Interviewer: The target is a ribbon-helix-helix domain-containing protein from Burkholderiaceae, with this sequence: MTNDKQADTELESDPKARALELDGKRTFIRLDSATWKAIDMLAAHSCCDWDEWVRHVWGQVKEKIDPDKLPSVNRAGALRFFATHGLIRLTSSMAAMNKHHHGMSDGKIEVEITDGVSLRLTREQARAVVEKISYSLSYGEVGR

The starting minibinder is: SRRAAMIEEFADILANYLRDNDVYGEEHAIEGARMIIRYEGEDPDDEELVRETIELAYAILRQ

Predicted structure:
């Protein structure tokens, strides 16, 4: 994991460039560490690598943008936008699920972990589990 | 020449880098050029290669 100095550096660190092939060309995308962490989490959620996520998102952006404006697009800015919105959507979806289950008779939600095994959690316990799982998926797979 | 073709490739990548990431200025151009040159397996401390790459990248951006 990180020490106190590295943790502070990650919060205040300079943006980092990552290299990948976009549209058949060597491309370097420069984003702050928080945005790269978001991309890594979204990619993990979609069971793919970060560069596959980036290529997919860029492909969707290209489908929506006027071809005449495409050469002037700030690709790093577009990726930051979709990384931010992707995380907001993901966390909002989890919150909606938690609220929906909270309408059950005793106020607890039931979460099926595997076939035939479920946990009954308070709203606060469910929130904590979601946060812990999200953290583990982000940092456990990236390593530290 | 082979060197000229290499500089054209690096400059194209650098011009895209500066535009894609909305970064401009001499410091960013130097850092970007050195990064690209090193990634492509060339010497990032070759100051002439860095300079030529930057000059051509700016020429591309002005078009």
């Amino acid at each position: 994991m990180t020490n106190d100095k590295q943790a502070d550096t990650e919060l205040e660190s300079d943006p980092k460039a990552r290299a990948l092939e976009l549209d058949g060309k060597r491309t370097f995308i420069r984003l702050d560490s928080a945005t790269w962490k978001a991309i890594d989490m979204l990619a993990a959620h979609s069971c793919c690598d970060w560069d596959e996520w980036v290529r997919h998102v860029w492909g969707q952006v290209k489908e929506k943008i006027d071809p005449d404006k495409l050469p002037s697009v700030n690709r790093a800015g577009a990726l930051r936008f979709f990384a931010t919105h992707g995380l907001i959507r993901l966390t909002s979806s989890m919150a909606a699920m938690n609220k929906h289950h909270h309408g059950m008779s005793d106020g607890k939600i039931e979460v099926e972990i595997t076939d035939g095994v479920s946990l009954r959690l308070t709203r606060e316990q469910a929130r904590a589990v979601v946060e812990k799982i999200s953290y583990s998926l982000s940092y456990g797979e990236v390593g530290r | 020449s082979r060197r000229a073709a290499m500089i054209e490739e690096f400059a194209d990548i650098l011009a895209n880098y500066l535009r894609d990431n909305d970064v401009y200025g001499e410091e960013h151009a130097i850092e970007g050029a050195r990064m690209i040159i090193r990634y492509e397996g060339e010497d990032p401390d070759d100051e002439e290669l860095v300079r030529e790459t930057i000059e051509l990248a700016y020429a591309i951006l002005r078009q």

Designer: Every structure and binding effect here is computed, not measured.

Interviewer: The first variant makes two replacements in the binder, Val23Ile and Glu26Leu. Val23, in a loop, rests against the target's Arg30, while Glu26 has no steady contact. Is this a better or a worse binder?

Designer: A far worse one, by prediction. No reliable bound arrangement emerges, so neither replacement can be singled out. The starting design remains the running best.

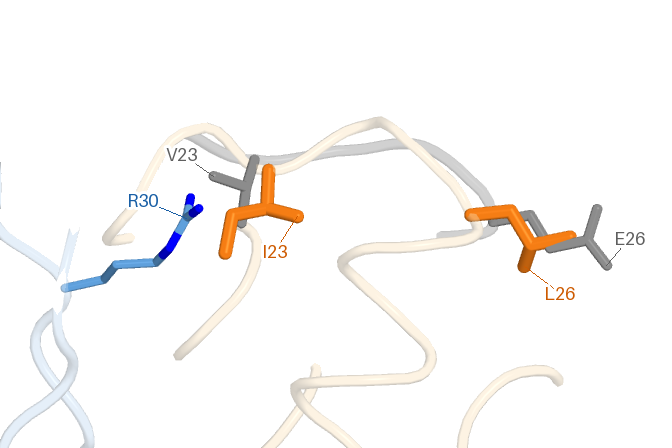
Val23Ile and Glu26Leu with target Arg30, showing old side chains in gray, new ones in orange and target residues in blue. Only one of the repeated predictions is pictured each time, with dashes for its possible hydrogen bonds; only those that persist from model to model count as bonds in the text.

Interviewer: Ala5, in the first helix, and Gly25, in the loop, have no lasting target contact. Do Ala5Arg and Gly25Ser compromise recognition?

Designer: Yes, predicted recognition suffers badly. Neither new residue engages the target, and the binder's Asp22 even gains a hydrogen bond to target Asn74. The contacts don't explain the loss.

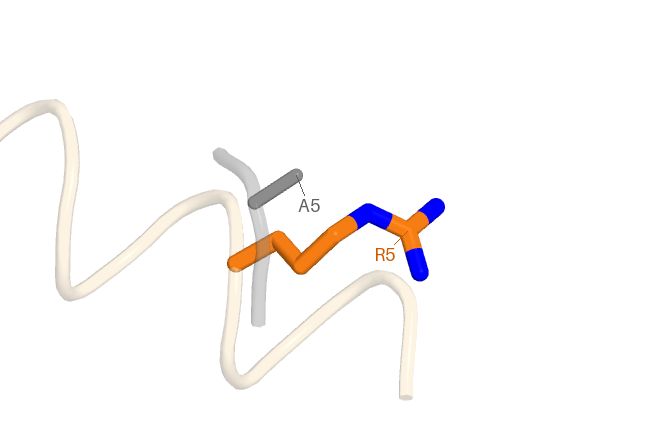
Ala5Arg, with no target residue close enough to draw.

Interviewer: Next come Asn21Asp and Tyr39Asp. Asn21 hydrogen-bonds to the backbone of target Phe28 and Arg30 and lies against Ile29, Arg30 and Ala76. Tyr39, in the second helix, covers target Ala19, Arg26 and Phe28. Does this hurt binding?

Designer: Yes, predicted binding falls sharply. Asp21 and Asp39 form salt bridges with target Arg30 and Arg26, respectively, but position 21 loses its backbone bonds. So does the binder's Asp20, and Glu40 loses its bridge to target Arg26. Aspartate lacks asparagine's hydrogen-bond donor and tyrosine's broad ring, and the new charge pairs apparently cannot compensate.

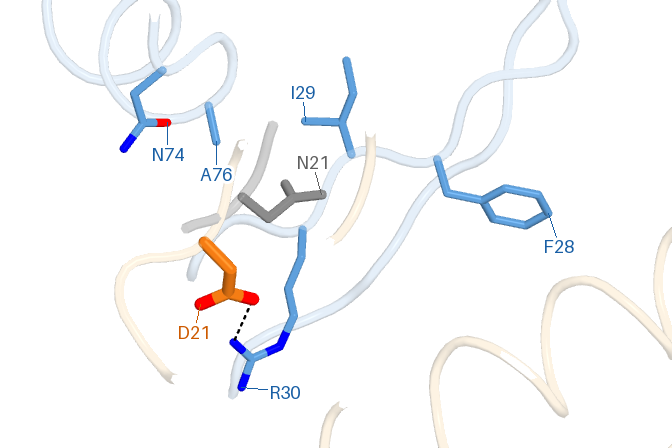
Asn21Asp with target Phe28, Ile29, Arg30, Asn74 and Ala76.

Interviewer: Asp12 only grazes target Lys25, and Gly25 has no steady partner. Do Asp12Glu and Gly25Ser make the binder better or worse?

Designer: Far worse in the prediction, with no dependable pose. Such modest changes at marginal positions offer no clear explanation.

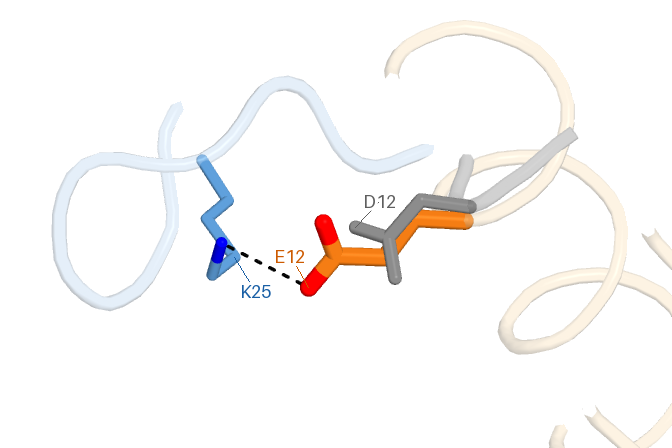
Asp12Glu with target Lys25.

Interviewer: Tyr17 lies against target Phe28 and Arg30, and Tyr39 against Ala19, Arg26 and Phe28. Is recognition compromised by Tyr17Phe with Tyr39Met?

Designer: Yes, severely, as modelled, and the binder has no convincing placement. One replacement removes a hydroxyl, the other trades a flat ring for a flexible chain. Either might loosen the fit around target Phe28.

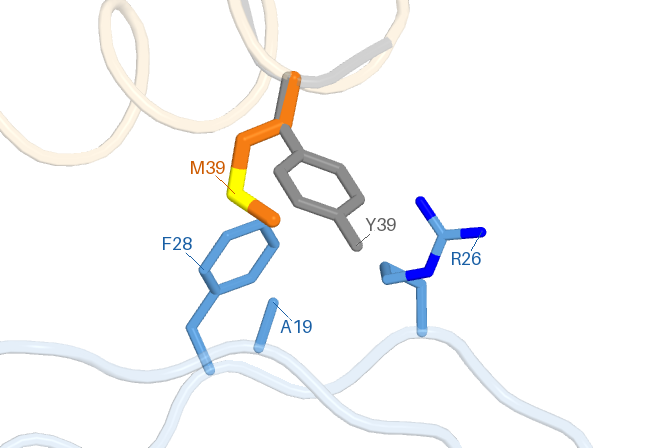
Tyr39Met, laid onto the earlier design's pose, with target Ala19, Arg26 and Phe28.

Interviewer: Take Asp12Glu with Tyr17Leu, changing the light touch on target Lys25 and the ring against Phe28 and Arg30. Does binding suffer?

Designer: Yes, it is predicted to be much weaker, without a trustworthy complex. Leucine may fit that surface less well than tyrosine, but Asp12Glu has already appeared in a poor variant and could share the blame.

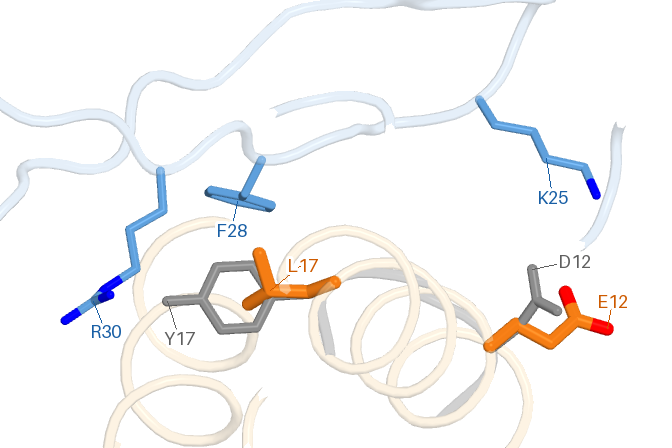
Tyr17Leu and Asp12Glu, laid onto the earlier design's pose, with target Lys25, Phe28 and Arg30.

Interviewer: Asp20 makes backbone-to-backbone hydrogen bonds with target Arg75 and Ala76, and both packs and forms a salt bridge with Arg75. Glu40 pairs with target Arg26. How would you assess Asp20Tyr with Glu40Tyr?

Designer: As a far worse binder by computation, with its position uncertain. Neutral rings replace two carboxylates facing arginines, which plausibly costs the charge match at both sites.

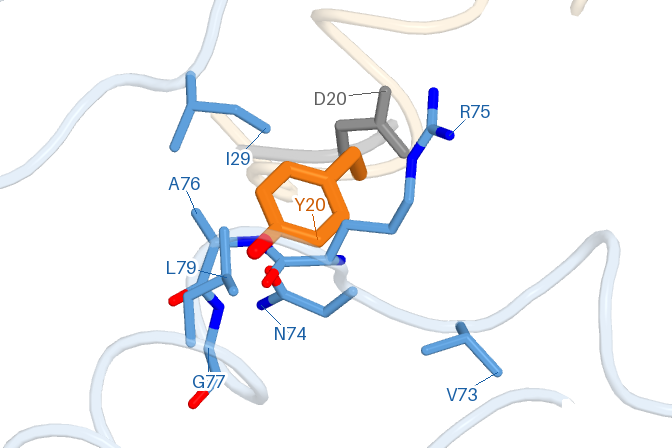
Asp20Tyr, laid onto the earlier design's pose, with target residues including Asn74, Arg75 and Ala76.

Interviewer: Arg19 brushes target Pro71, Ser72 and Asn74, next to Asp20's hold on Arg75 and Ala76. Do Arg19Gln and Asp20Glu compromise recognition?

Designer: Yes, predicted recognition drops steeply, and no pose is credible. Glutamate keeps the charge but reaches one carbon farther, so length may matter at position 20, though Gln19 could also be responsible.

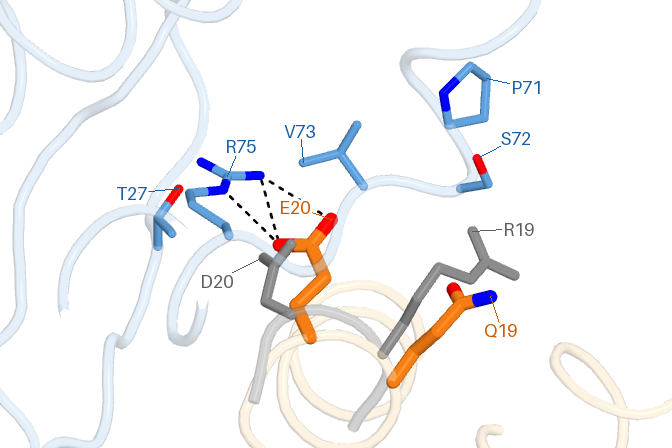
Asp20Glu and Arg19Gln with target Thr27, Pro71, Ser72, Val73 and Arg75.

Interviewer: Asp20Tyr with Tyr39Ala changes the partner of target Arg75 and the ring over target Ala19, Arg26 and Phe28. Does that hurt binding?

Designer: Yes, greatly, according to the prediction, which leaves the binding mode unresolved. Tyrosine cannot form the salt bridge, and alanine's methyl cannot cover what the ring does. Both probably contribute.

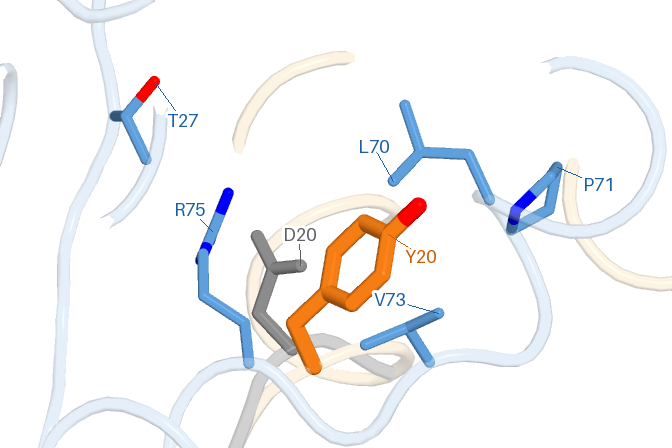
Asp20Tyr with target Thr27, Leu70, Pro71, Val73 and Arg75.

Interviewer: Ile13 sits against target Arg26 and Phe28, and Asn21 bonds to the backbone of that same strand. With Ile13Phe and Asn21Asp, is the binder better or worse?

Designer: Predicted to be far worse, again with no reliable placement. The larger ring might crowd target Phe28, but losing the amide at position 21 could be enough.

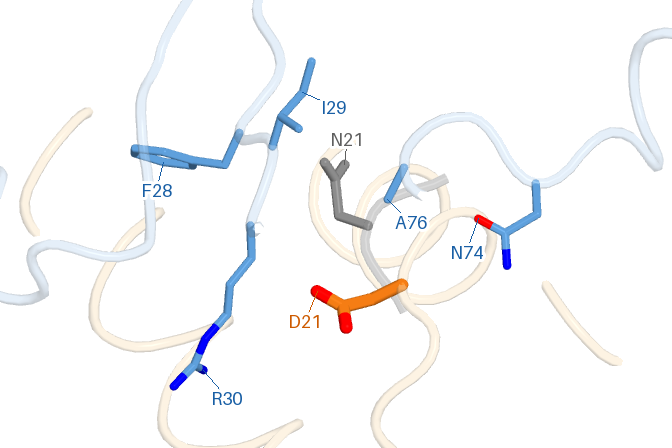
Asn21Asp with target Phe28, Ile29, Arg30, Asn74 and Ala76.

Interviewer: Arg19 skims target Pro71, Ser72 and Asn74, and His28, in the second helix, hardly reaches target Arg30. Do Arg19Val and His28Asp compromise recognition?

Designer: No, predicted recognition improves, and this becomes the running best. Val19 settles against target Ser72 and Asp28 forms a salt bridge with Arg30, although Tyr17 loses contact with that arginine. The binder probably benefits from shedding a positive charge and adding a negative one at an arginine-rich site, but the credit belongs to the pair.

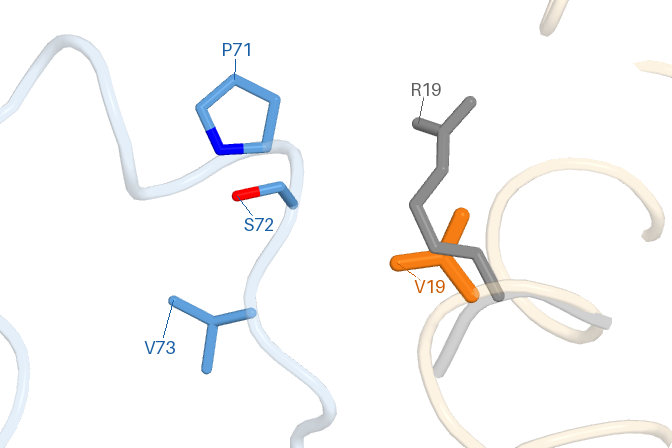
Arg19Val with target Pro71, Ser72 and Val73.

Interviewer: In this new background, Asn21 still bonds to the backbone of target Phe28 and Arg30, and Tyr39 still covers Ala19, Arg26 and Phe28. Do Asn21Asp and Tyr39Asp hurt binding here?

Designer: Yes, the predicted loss is large, and this time there is no dependable pose. Nearby arginines apparently don't make every position suitable for an acid.

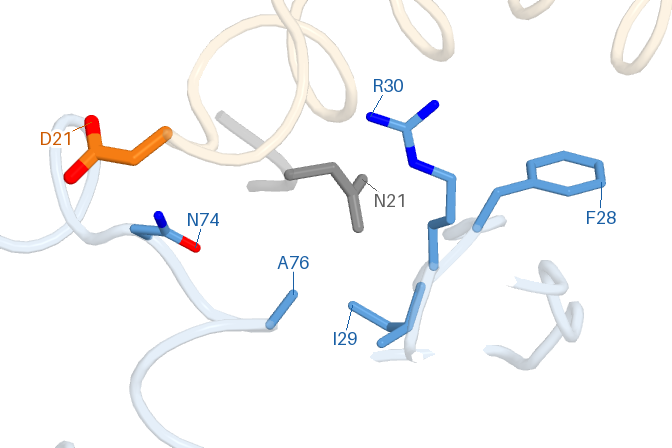
Asn21Asp, laid onto the earlier design's pose, with target Phe28, Ile29, Arg30, Asn74 and Ala76.

Interviewer: Asn21Tyr with Asp22Glu alters that backbone-binding amide and a loop residue hydrogen-bonded to target Asn74. Better binder or worse?

Designer: Far worse, as computed, with no convincing complex. A bulky ring is unlikely to reproduce asparagine's close bonds to the strand, and the longer glutamate may miss target Asn74.

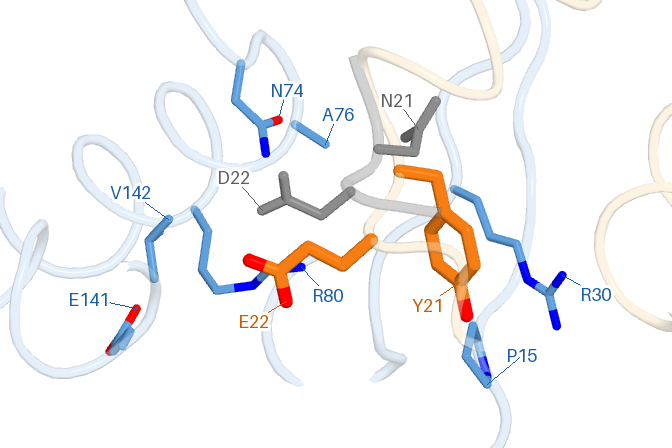
Asn21Tyr and Asp22Glu with target residues including Arg30, Asn74, Ala76 and Arg80.

Interviewer: Asn16 lightly touches target Lys25 and Arg75, and Val19 rests on Ser72. Is recognition compromised by Asn16Gln with Val19Ala?

Designer: Yes, heavily, in the prediction. Gln16 only grazes target Arg75, Ala19 only grazes Asn74, and the binder's Asp12 loses a salt bridge to target Lys25. Alanine may be too small to reach Ser72, though its effect isn't isolated.

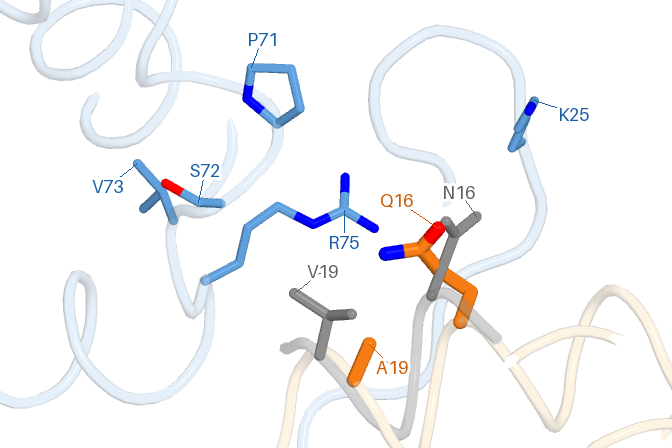
Val19Ala and Asn16Gln with target Lys25, Pro71, Ser72, Val73 and Arg75.

Interviewer: Ile13 packs against target Phe28, and Asp20 holds Arg75 and Ala76. Do Ile13Thr and Asp20Gly hurt binding?

Designer: Yes, predicted binding is weaker, though this is no collapse. Thr13 still meets target Phe28, Gly20 keeps both backbone bonds, and Asn16 gains a hydrogen bond to target Arg75. The salt bridge and packing at position 20 are gone, which probably costs something, as may threonine's smaller nonpolar surface.

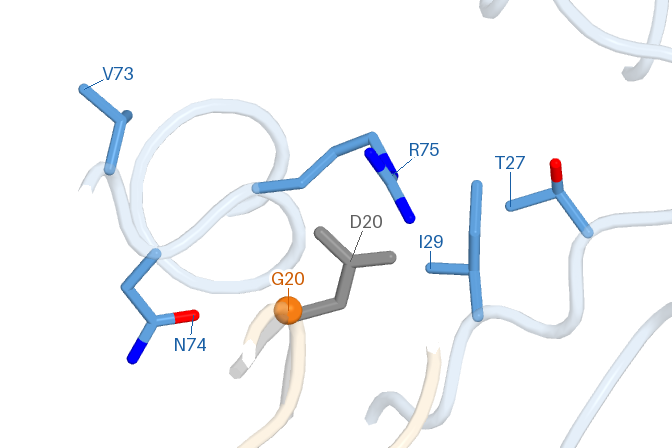
Asp20Gly with target Thr27, Ile29, Val73, Asn74 and Arg75.

Interviewer: Val23 now makes only slight contact with target Arg30, and Gly25 has no steady contact. Do Val23Ile and Gly25Ser give a better or a worse binder?

Designer: A better one, by prediction, and the new running best. Ile23 packs against target Arg30, plausibly through its extra carbon, while Ser25 has no steady partner. Both appeared earlier in poor variants, so their companions there, or the different background, may explain those losses.

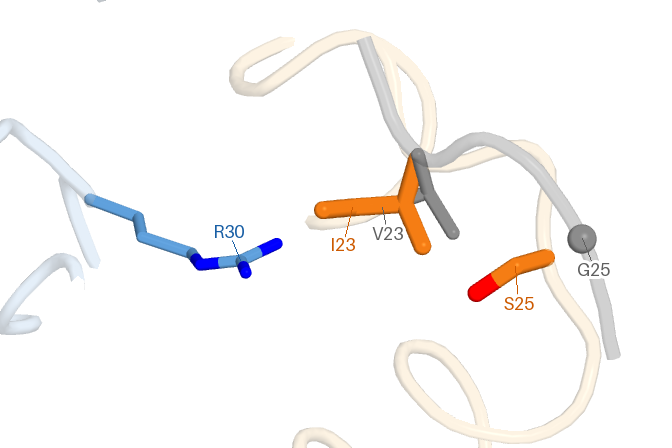
Val23Ile and Gly25Ser with target Arg30.

Interviewer: Neither Leu18, in the first helix, nor Tyr24, in the loop, has a lasting target contact. Do Leu18Phe and Tyr24Lys compromise recognition?

Designer: No, modelled recognition improves, and both join the running best. Neither new residue engages the target, so contacts don't explain it. They might steady the binder's own fold, but that is conjecture.

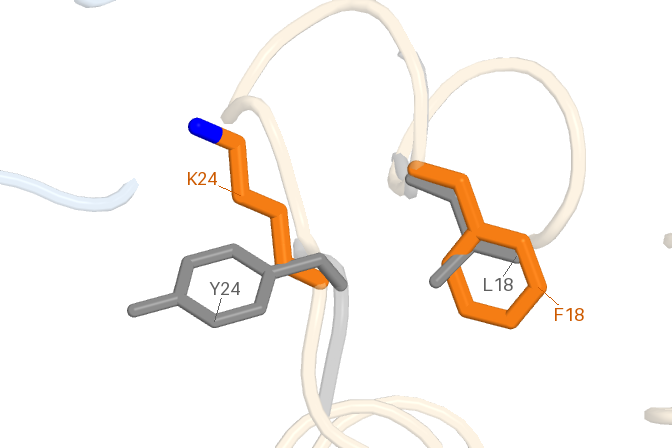
Tyr24Lys and Leu18Phe, with no target residue close enough to draw.

Interviewer: Asp12 is just in touch with target Lys25, and Asp28 forms its salt bridge with target Arg30. Do Asp12Lys and Asp28Ser hurt binding?

Designer: Yes, binding is predicted to weaken. Lys12 has no steady contact, and Ser28 scarcely reaches target Arg30. Losing that bridge and putting a positive charge near target Lys25 could each contribute.

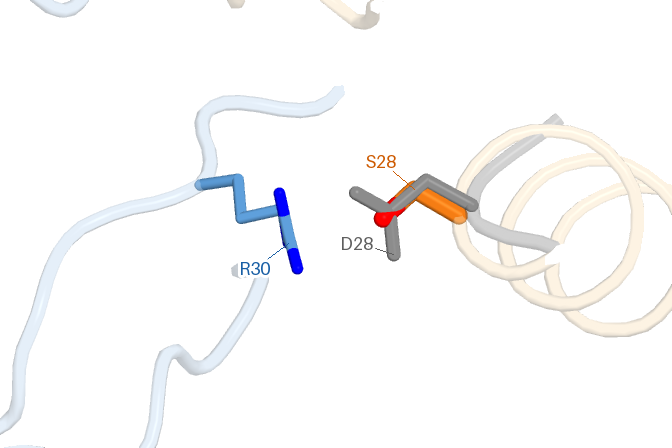
Asp28Ser with target Arg30.

Interviewer: Which design comes out best overall?

Designer: The one carrying Leu18Phe, Arg19Val, Val23Ile, Tyr24Lys, Gly25Ser and His28Asp. It is predicted to be far better than the start, with a confidently modelled interface. Its sequence is: SRRAAMIEEFADILANYFVDNDIKSEEDAIEGARMIIRYEGEDPDDEELVRETIELAYAILRQ

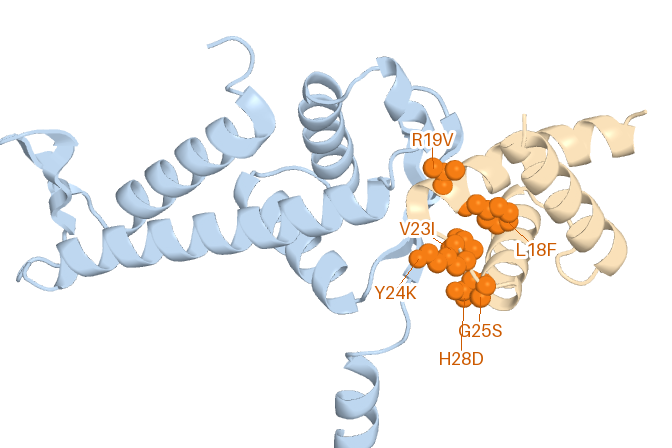
The whole final complex, with the target pale blue, the binder pale orange and side chains that differ from the start as orange spheres.

Interviewer: What does this target want from a binder?

Designer: The predictions favor a nonpolar and aromatic cluster around target Phe28, supplied by the binder's Ile13, Tyr17, Met35, Ile36 and Tyr39. Tyr17 also lies against target Arg30, and Tyr39 hydrogen-bonds to Arg26. Beside that cluster, they favor a small amide, Asn21, bonding to the backbone of target Phe28 and Arg30.

They also favor short acids in specific places: Asp20 at target Arg75, with its backbone bonded to Arg75 and Ala76, and Asp28 at target Arg30. Position 19 seems to suit a compact branched side chain against target Ser72.

They argue against an acid or a ring at binder position 21, a longer or neutral residue at 20, and giving up either tyrosine at 17 or 39, especially for a new salt bridge that sacrifices existing packing. Because the replacements come in pairs, each single-position preference remains an inference.